The target was a DinB superfamily protein from Gammaproteobacteria.

Target sequence: MTVIEQNLHQLDLIRLILRQVQPEHYRQVKDWPGEPSVGKHIRHVLDHYQQLWLASDSQQLDYRLRLRDEGTQSDPQKALHWIERLQTWLQCLEADELDTQLSYQFAEGTTFTSLQRELDFVASHAVHHLALIHAMLEPWGYPWPEEAGVHSSTREYHKRCAP

Starting minibinder sequence: MEFKNPKDALEALKKVIDKIEKGKKYTEKEFDQMALDFRDYYTDNKKDFSADEKKEFLGLLKKLNKLRDSHPFKN

All structures and binding outcomes described here came from computational prediction, and none was measured.

## Step 1: K62Q

The predicted effect of K62Q was to strengthen binding. In the binder's third helix, K62 had rested against the target's L65. Glutamine kept that contact and added a hydrogen bond to the backbone of target Q60, which may have outweighed the loss of salt bridges from binder D40 and K46. The mutant became the working design.

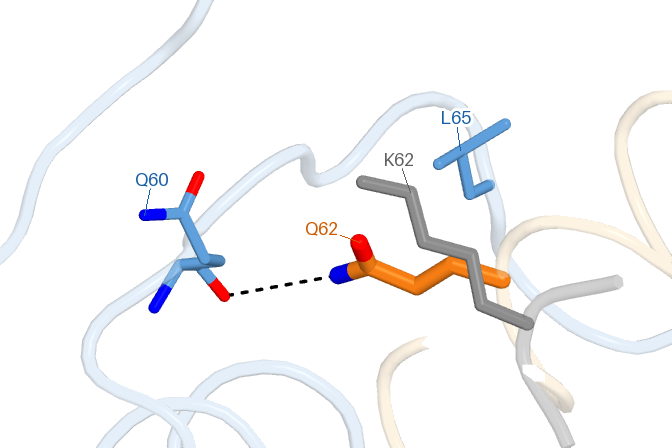
K62Q beside target Q60 and L65, with the old side chain gray, the new one orange and target residues blue. Each close-up shows one of several predicted models, with close polar atoms joined by dashes; the text follows the consensus of the predictions, so the two can differ.

## Step 2: L58Q

After L58Q, the binder was predicted to hold the target far more loosely than the working design did. L58, also in the third helix, had lain against target L54, D57 and S58. The mutant could not be placed reliably and was dropped. A polar amide probably made a poor substitute for leucine's nonpolar surface.

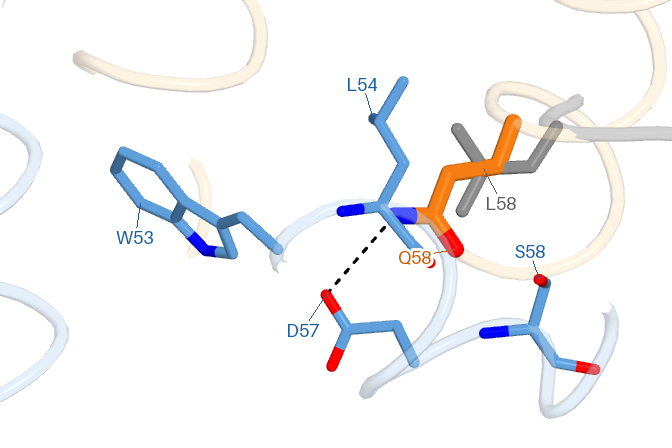
L58Q with target W53, L54, D57 and S58.

## Step 3: R39Q and D44M

For predicted binding, R39Q with D44M was very harmful. Both sites lay in the binder's second helix, where R39 had hydrogen-bonded to target Q50 and paired with target D69, and D44 had paired with target R85. Neutral side chains could form neither salt bridge, but no dependable complex emerged to show which loss mattered. The pair was discarded.

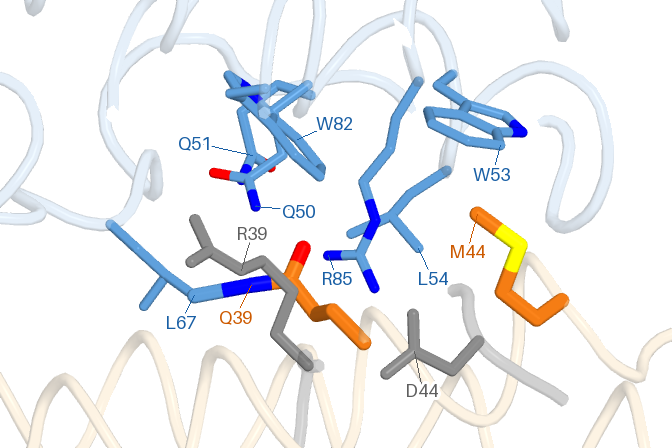
R39Q and D44M with target Q50, W53, L67, W82 and R85.

## Step 4: R39M

Bearing R39M, the binder was expected to bind much less strongly. Methionine fitted among target Q50, L54, L67 and W82, but lacked arginine's hydrogen bond to Q50 and salt bridge to D69. The site appeared to need a polar tip as well as a long stem, and R39 stayed.

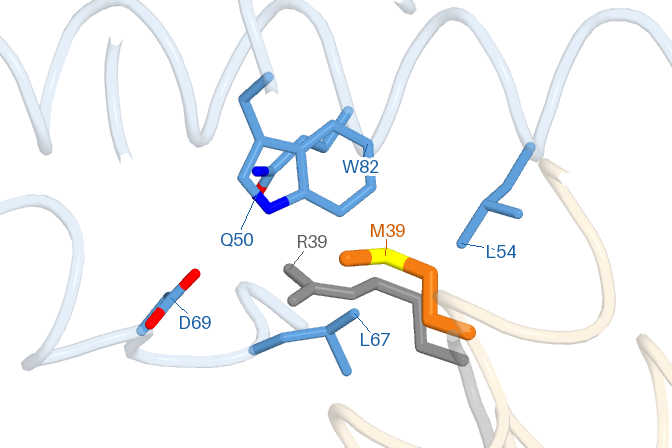
R39M with target Q50, L54, L67, D69 and W82.

## Step 5: L36Y

In the model, L36Y weakened binding greatly. Like leucine, tyrosine reached from the second helix to the target's loop residues L67 and D69, and it added hydrogen bonds to the backbone of target R68 and E70. However, binder T43 and Q62 lost hydrogen bonds to the target, suggesting that the larger ring disturbed the fit elsewhere. L36 was retained.

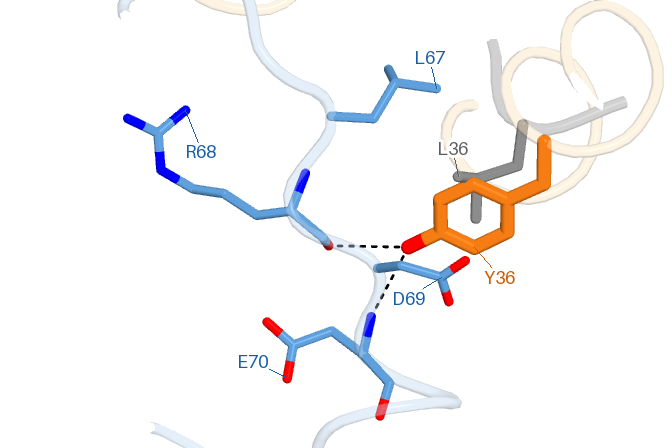
L36Y with target L67, R68, D69 and E70.

## Step 6: T43S, L58Y and R68L

After T43S, L58Y and R68L, the modelled grip on the target was much looser. Serine lost threonine's contact with target W82, while leucine removed a positive charge near the target's own R68. Tyrosine reached target Q60, L65 and the backbone of D62. The binder shifted, and its Q62 lost hold of target Q60 and L65. No single mutation could be blamed, and none was kept.

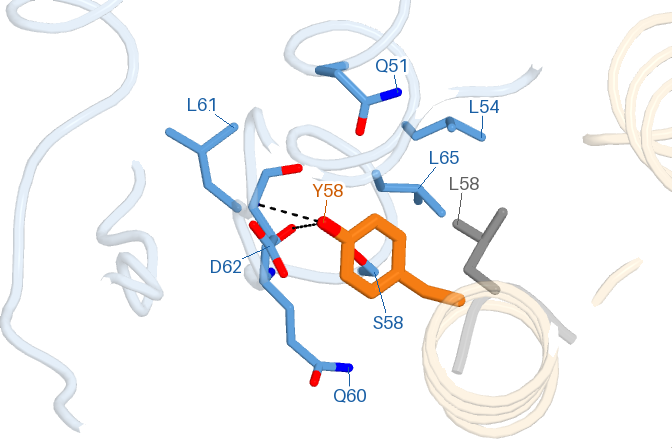
L58Y with target L54, S58, Q60, D62 and L65.

## Step 7: Y42Q

Y42Q was predicted to be highly detrimental to binding. From the second helix, Y42 had leaned on target L54 and D57 and hydrogen-bonded to D57. Glutamine only grazed them. The ring evidently supplied both a broad surface and the reach to position a hydroxyl, so tyrosine remained.

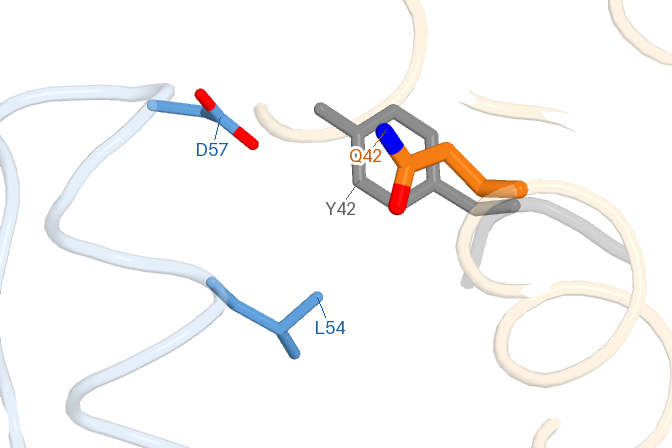
Y42Q with target L54 and D57.

## Step 8: T43D

Carrying T43D, the binder had far weaker computed binding. Threonine, in the second helix, had touched target W53 and W82 and hydrogen-bonded to R85. Aspartate gained a salt bridge with R85 but lost W82, and binder R39 lost its contacts with target D69 and W82. A charge seemed ill suited to this aromatic patch, and the mutation was dropped.

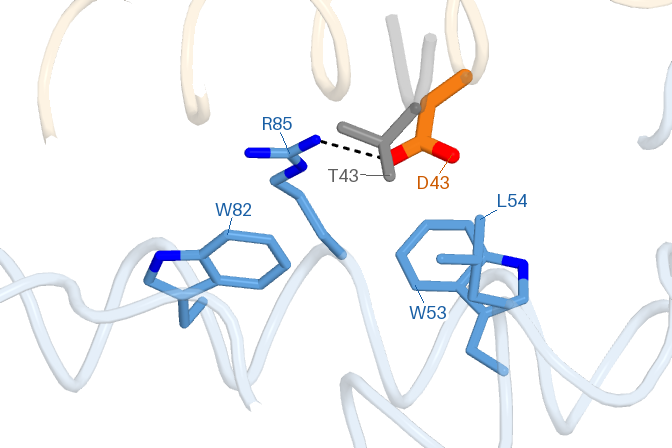
T43D with target W53, L54, W82 and R85.

## Step 9: I20V and T43L

Together, I20V and T43L strengthened predicted binding. Leucine gave up threonine's hydrogen bonds to target R85 and nestled against target W53, L54 and W82, while binder A35 and R39 gained contacts with target L67 and L54, respectively. Position 20, in the first helix, had no lasting target contact before or after. Better nonpolar packing at 43 was the likelier cause, though it was never tested alone. Both mutations entered the working design.

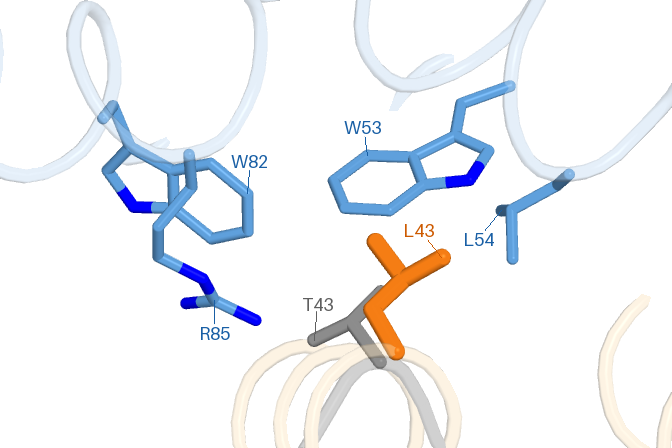
T43L with target W53, L54, W82 and R85.

## Step 10: K66Q

After K66Q, the binder was expected to hold on about as tightly as the working design. Both side chains lay against target L65 from the third helix, so the charge seemed to add little. K66 was left in place.

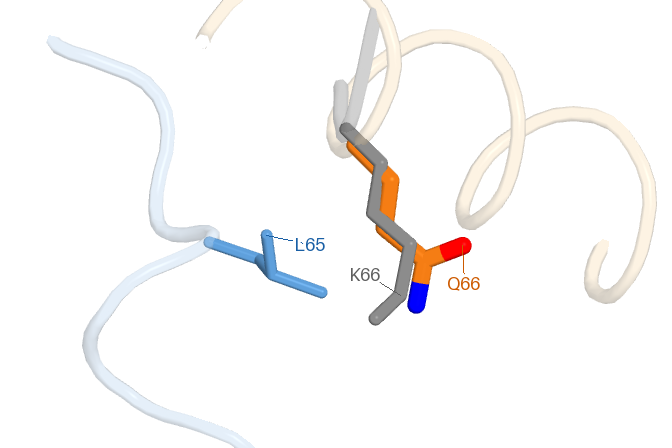
K66Q with target L65.

## Step 11: D40E, K46L and L58V

The combination of D40E, K46L and L58V did great harm to modelled binding. Glutamate preserved a negative charge that had sat near target D69, leucine removed a charge that had paired with target D57, and valine shortened the side chain facing target D57 and S58. With no trustworthy structure, their effects could not be separated. All were discarded.

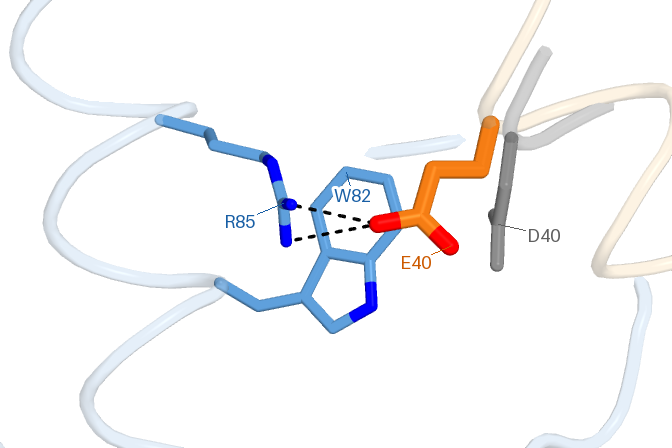
D40E with target W82 and R85.

## Step 12: K46L and K66I

Bearing K46L and K66I, the binder was predicted to bind much less strongly. L46, in the loop after the second helix, lost lysine's salt bridge to target D57, although binder K54 formed one instead. I66 made no lasting contact with target L65, and binder L58 parted from target D57. These changes did not clearly explain so large a decline. Neither mutation was kept.

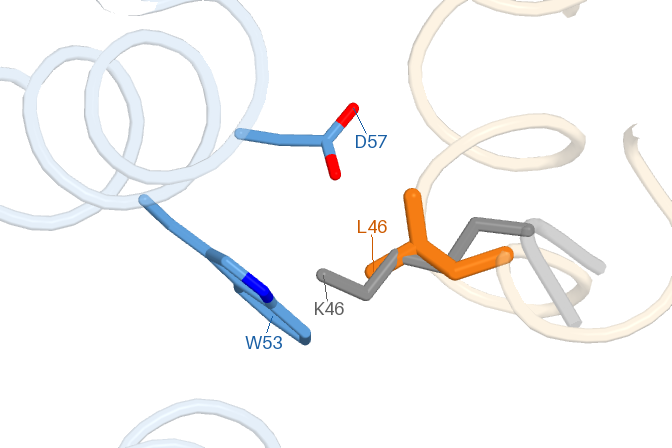
K46L with target W53 and D57.

## Step 13: L58E, N65W and K66I

L58E, N65W and K66I together sharply weakened computed binding. Glutamate hydrogen-bonded to the backbone of target S58 but brought a negative charge beside target D57, which binder Y42 no longer lay against. In the third helix, W65 extended asparagine's contact with target L65 to L67, while I66 only brushed L65. Charge repulsion was a plausible but unproven cause, and the set was dropped.

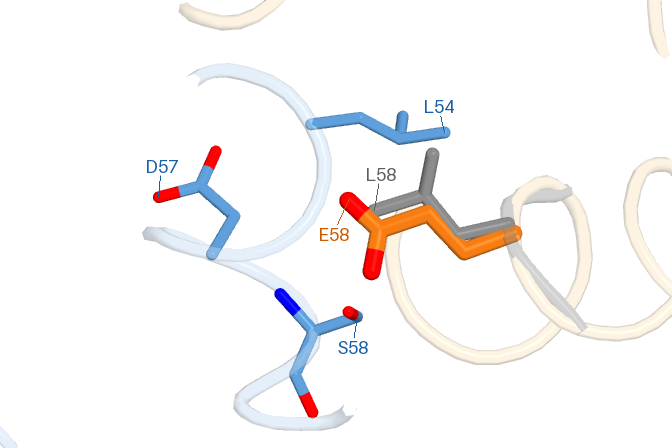
L58E with target L54, D57 and S58.

## Step 14: A35V, D40Q and Q62Y

After A35V, D40Q and Q62Y, the predicted hold was far looser than the working design's. Valine kept alanine's contact with target L67, Q40 removed the charge near target D69 and touched W82, and tyrosine lay across target Q60 and L65. Yet binder R39 left target L67 and D69 and paired with target D47. That rearrangement may have been costly, and none of the mutations was retained.

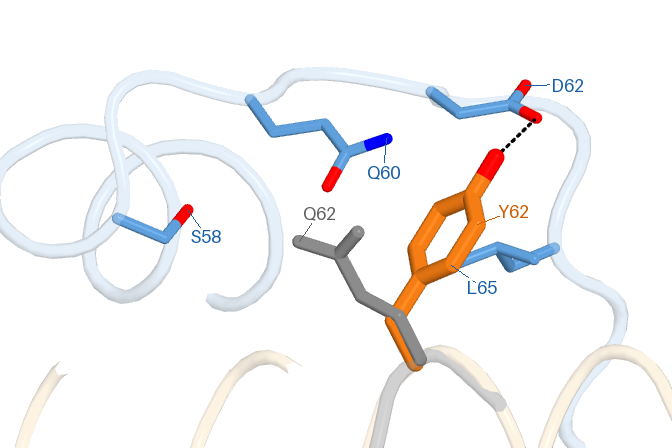
Q62Y with target S58, Q60, D62 and L65.

## Step 15: K46H

For predicted binding, K46H was of little consequence. Histidine only skimmed target W53 and D57, giving up lysine's salt bridge, and binder R39 also lost its bridge to target D69. Neither pairing therefore appeared essential, which pointed to the hydrogen bond with target Q50 as the more important polar contact of R39. The working design was unchanged.

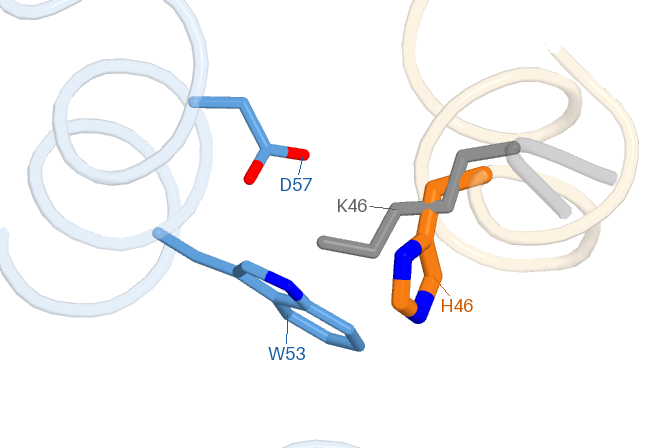
K46H with target W53 and D57.

## Step 16: K46P, N65K and S70G

With K46P, N65K and S70G, the binder was predicted to bind more strongly. Where N65 had simply touched target L65, lysine lay along L65 and L67 and hydrogen-bonded to target Q51 and the backbone of L65. Proline gave up the salt bridge to target D57, and position 70, in the third helix, had no lasting target contact in either form. K65 offered the most visible explanation, though it was not isolated. All were carried forward.

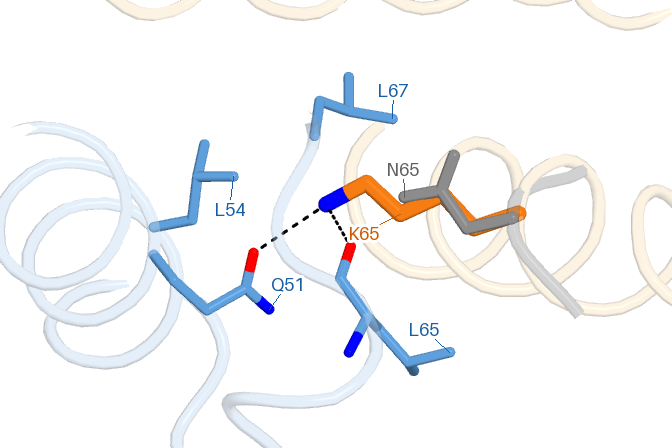
N65K with target Q51, L54, L65 and L67.

## Step 17: F31Y

F31Y left modelled binding essentially as it was. Neither ring made a persistent contact with the target from this site in the second helix, so the added hydroxyl apparently had little to offer. F31 stayed.

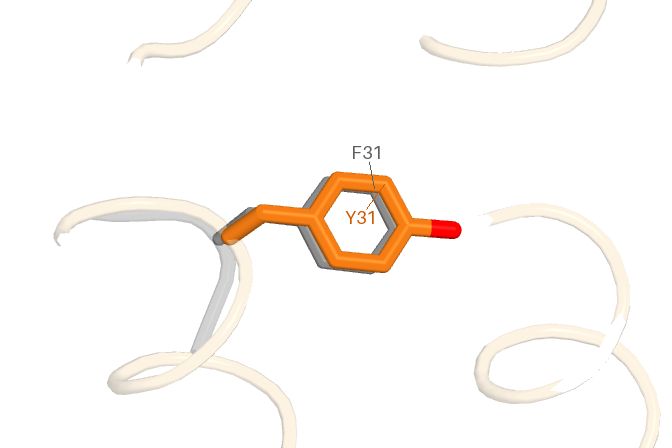
F31Y, with no target residue near enough to be drawn.

## Step 18: L36A and K65E

After L36A and K65E, the binder was expected to hold on more loosely than the working design. Alanine lost leucine's contact with target D69 and scarcely reached L67. Glutamate still touched target L65 but lost L67 and lysine's hydrogen bonds, which it could not donate. Either mutation could have contributed, and both were discarded.

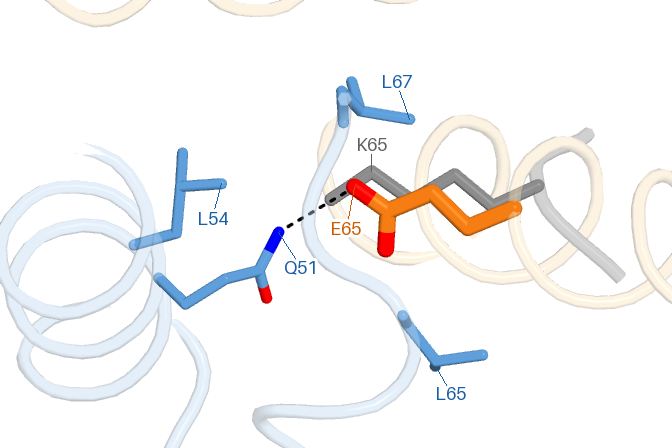
K65E with target Q51, L54, L65 and L67.

## The final design

The best design came from step 16 and carried I20V, T43L, K46P, K62Q, N65K and S70G. Its interface was modelled with confidence, and its predicted binding was far stronger than the starting design's.

Final sequence: MEFKNPKDALEALKKVIDKVEKGKKYTEKEFDQMALDFRDYYLDNPKDFSADEKKEFLGLLQKLKKLRDGHPFKN

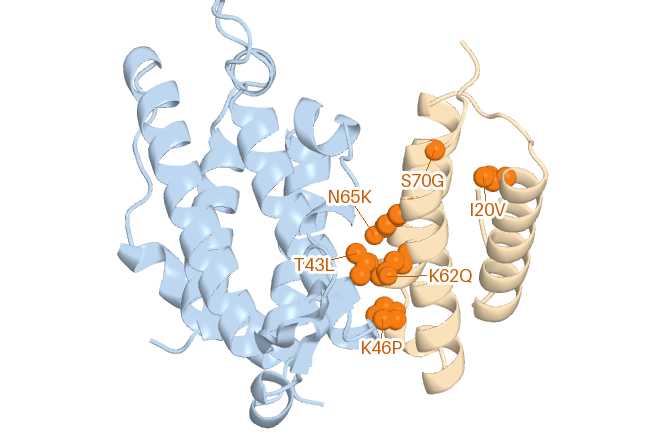
The final complex, with the target pale blue, the binder pale orange and the side chains that differ from the start shown as orange spheres.

## What the predictions favored

On the binder's second helix, the predictions favored leucine at 36 against the target's L67 loop, arginine at 39 hydrogen-bonding to target Q50, and tyrosine at 42 over target L54 and D57. Position 43 did best with nonpolar leucine against target W53, L54 and W82. D44 kept its salt bridge to target R85, though its value was never tested alone.

On the third helix, they favored leucine at 58, since every design that replaced it fared far worse. Side chains with long stems and hydrogen-bond donors suited the surface around target L65: glutamine at 62 reaching target Q60, and lysine at 65 reaching target Q51. Binder positions 31, 46 and 66 each tolerated a substitution, although leucine at 46 and isoleucine at 66 appeared only in designs with much weaker predicted binding.

The changes to avoid were a bulky ring at 36, loss of the polar tip at 39 or the ring at 42, an acid at 43, and a polar side chain at 58. An added hydrogen bond or salt bridge was not enough to improve predicted binding when the surrounding fit suffered.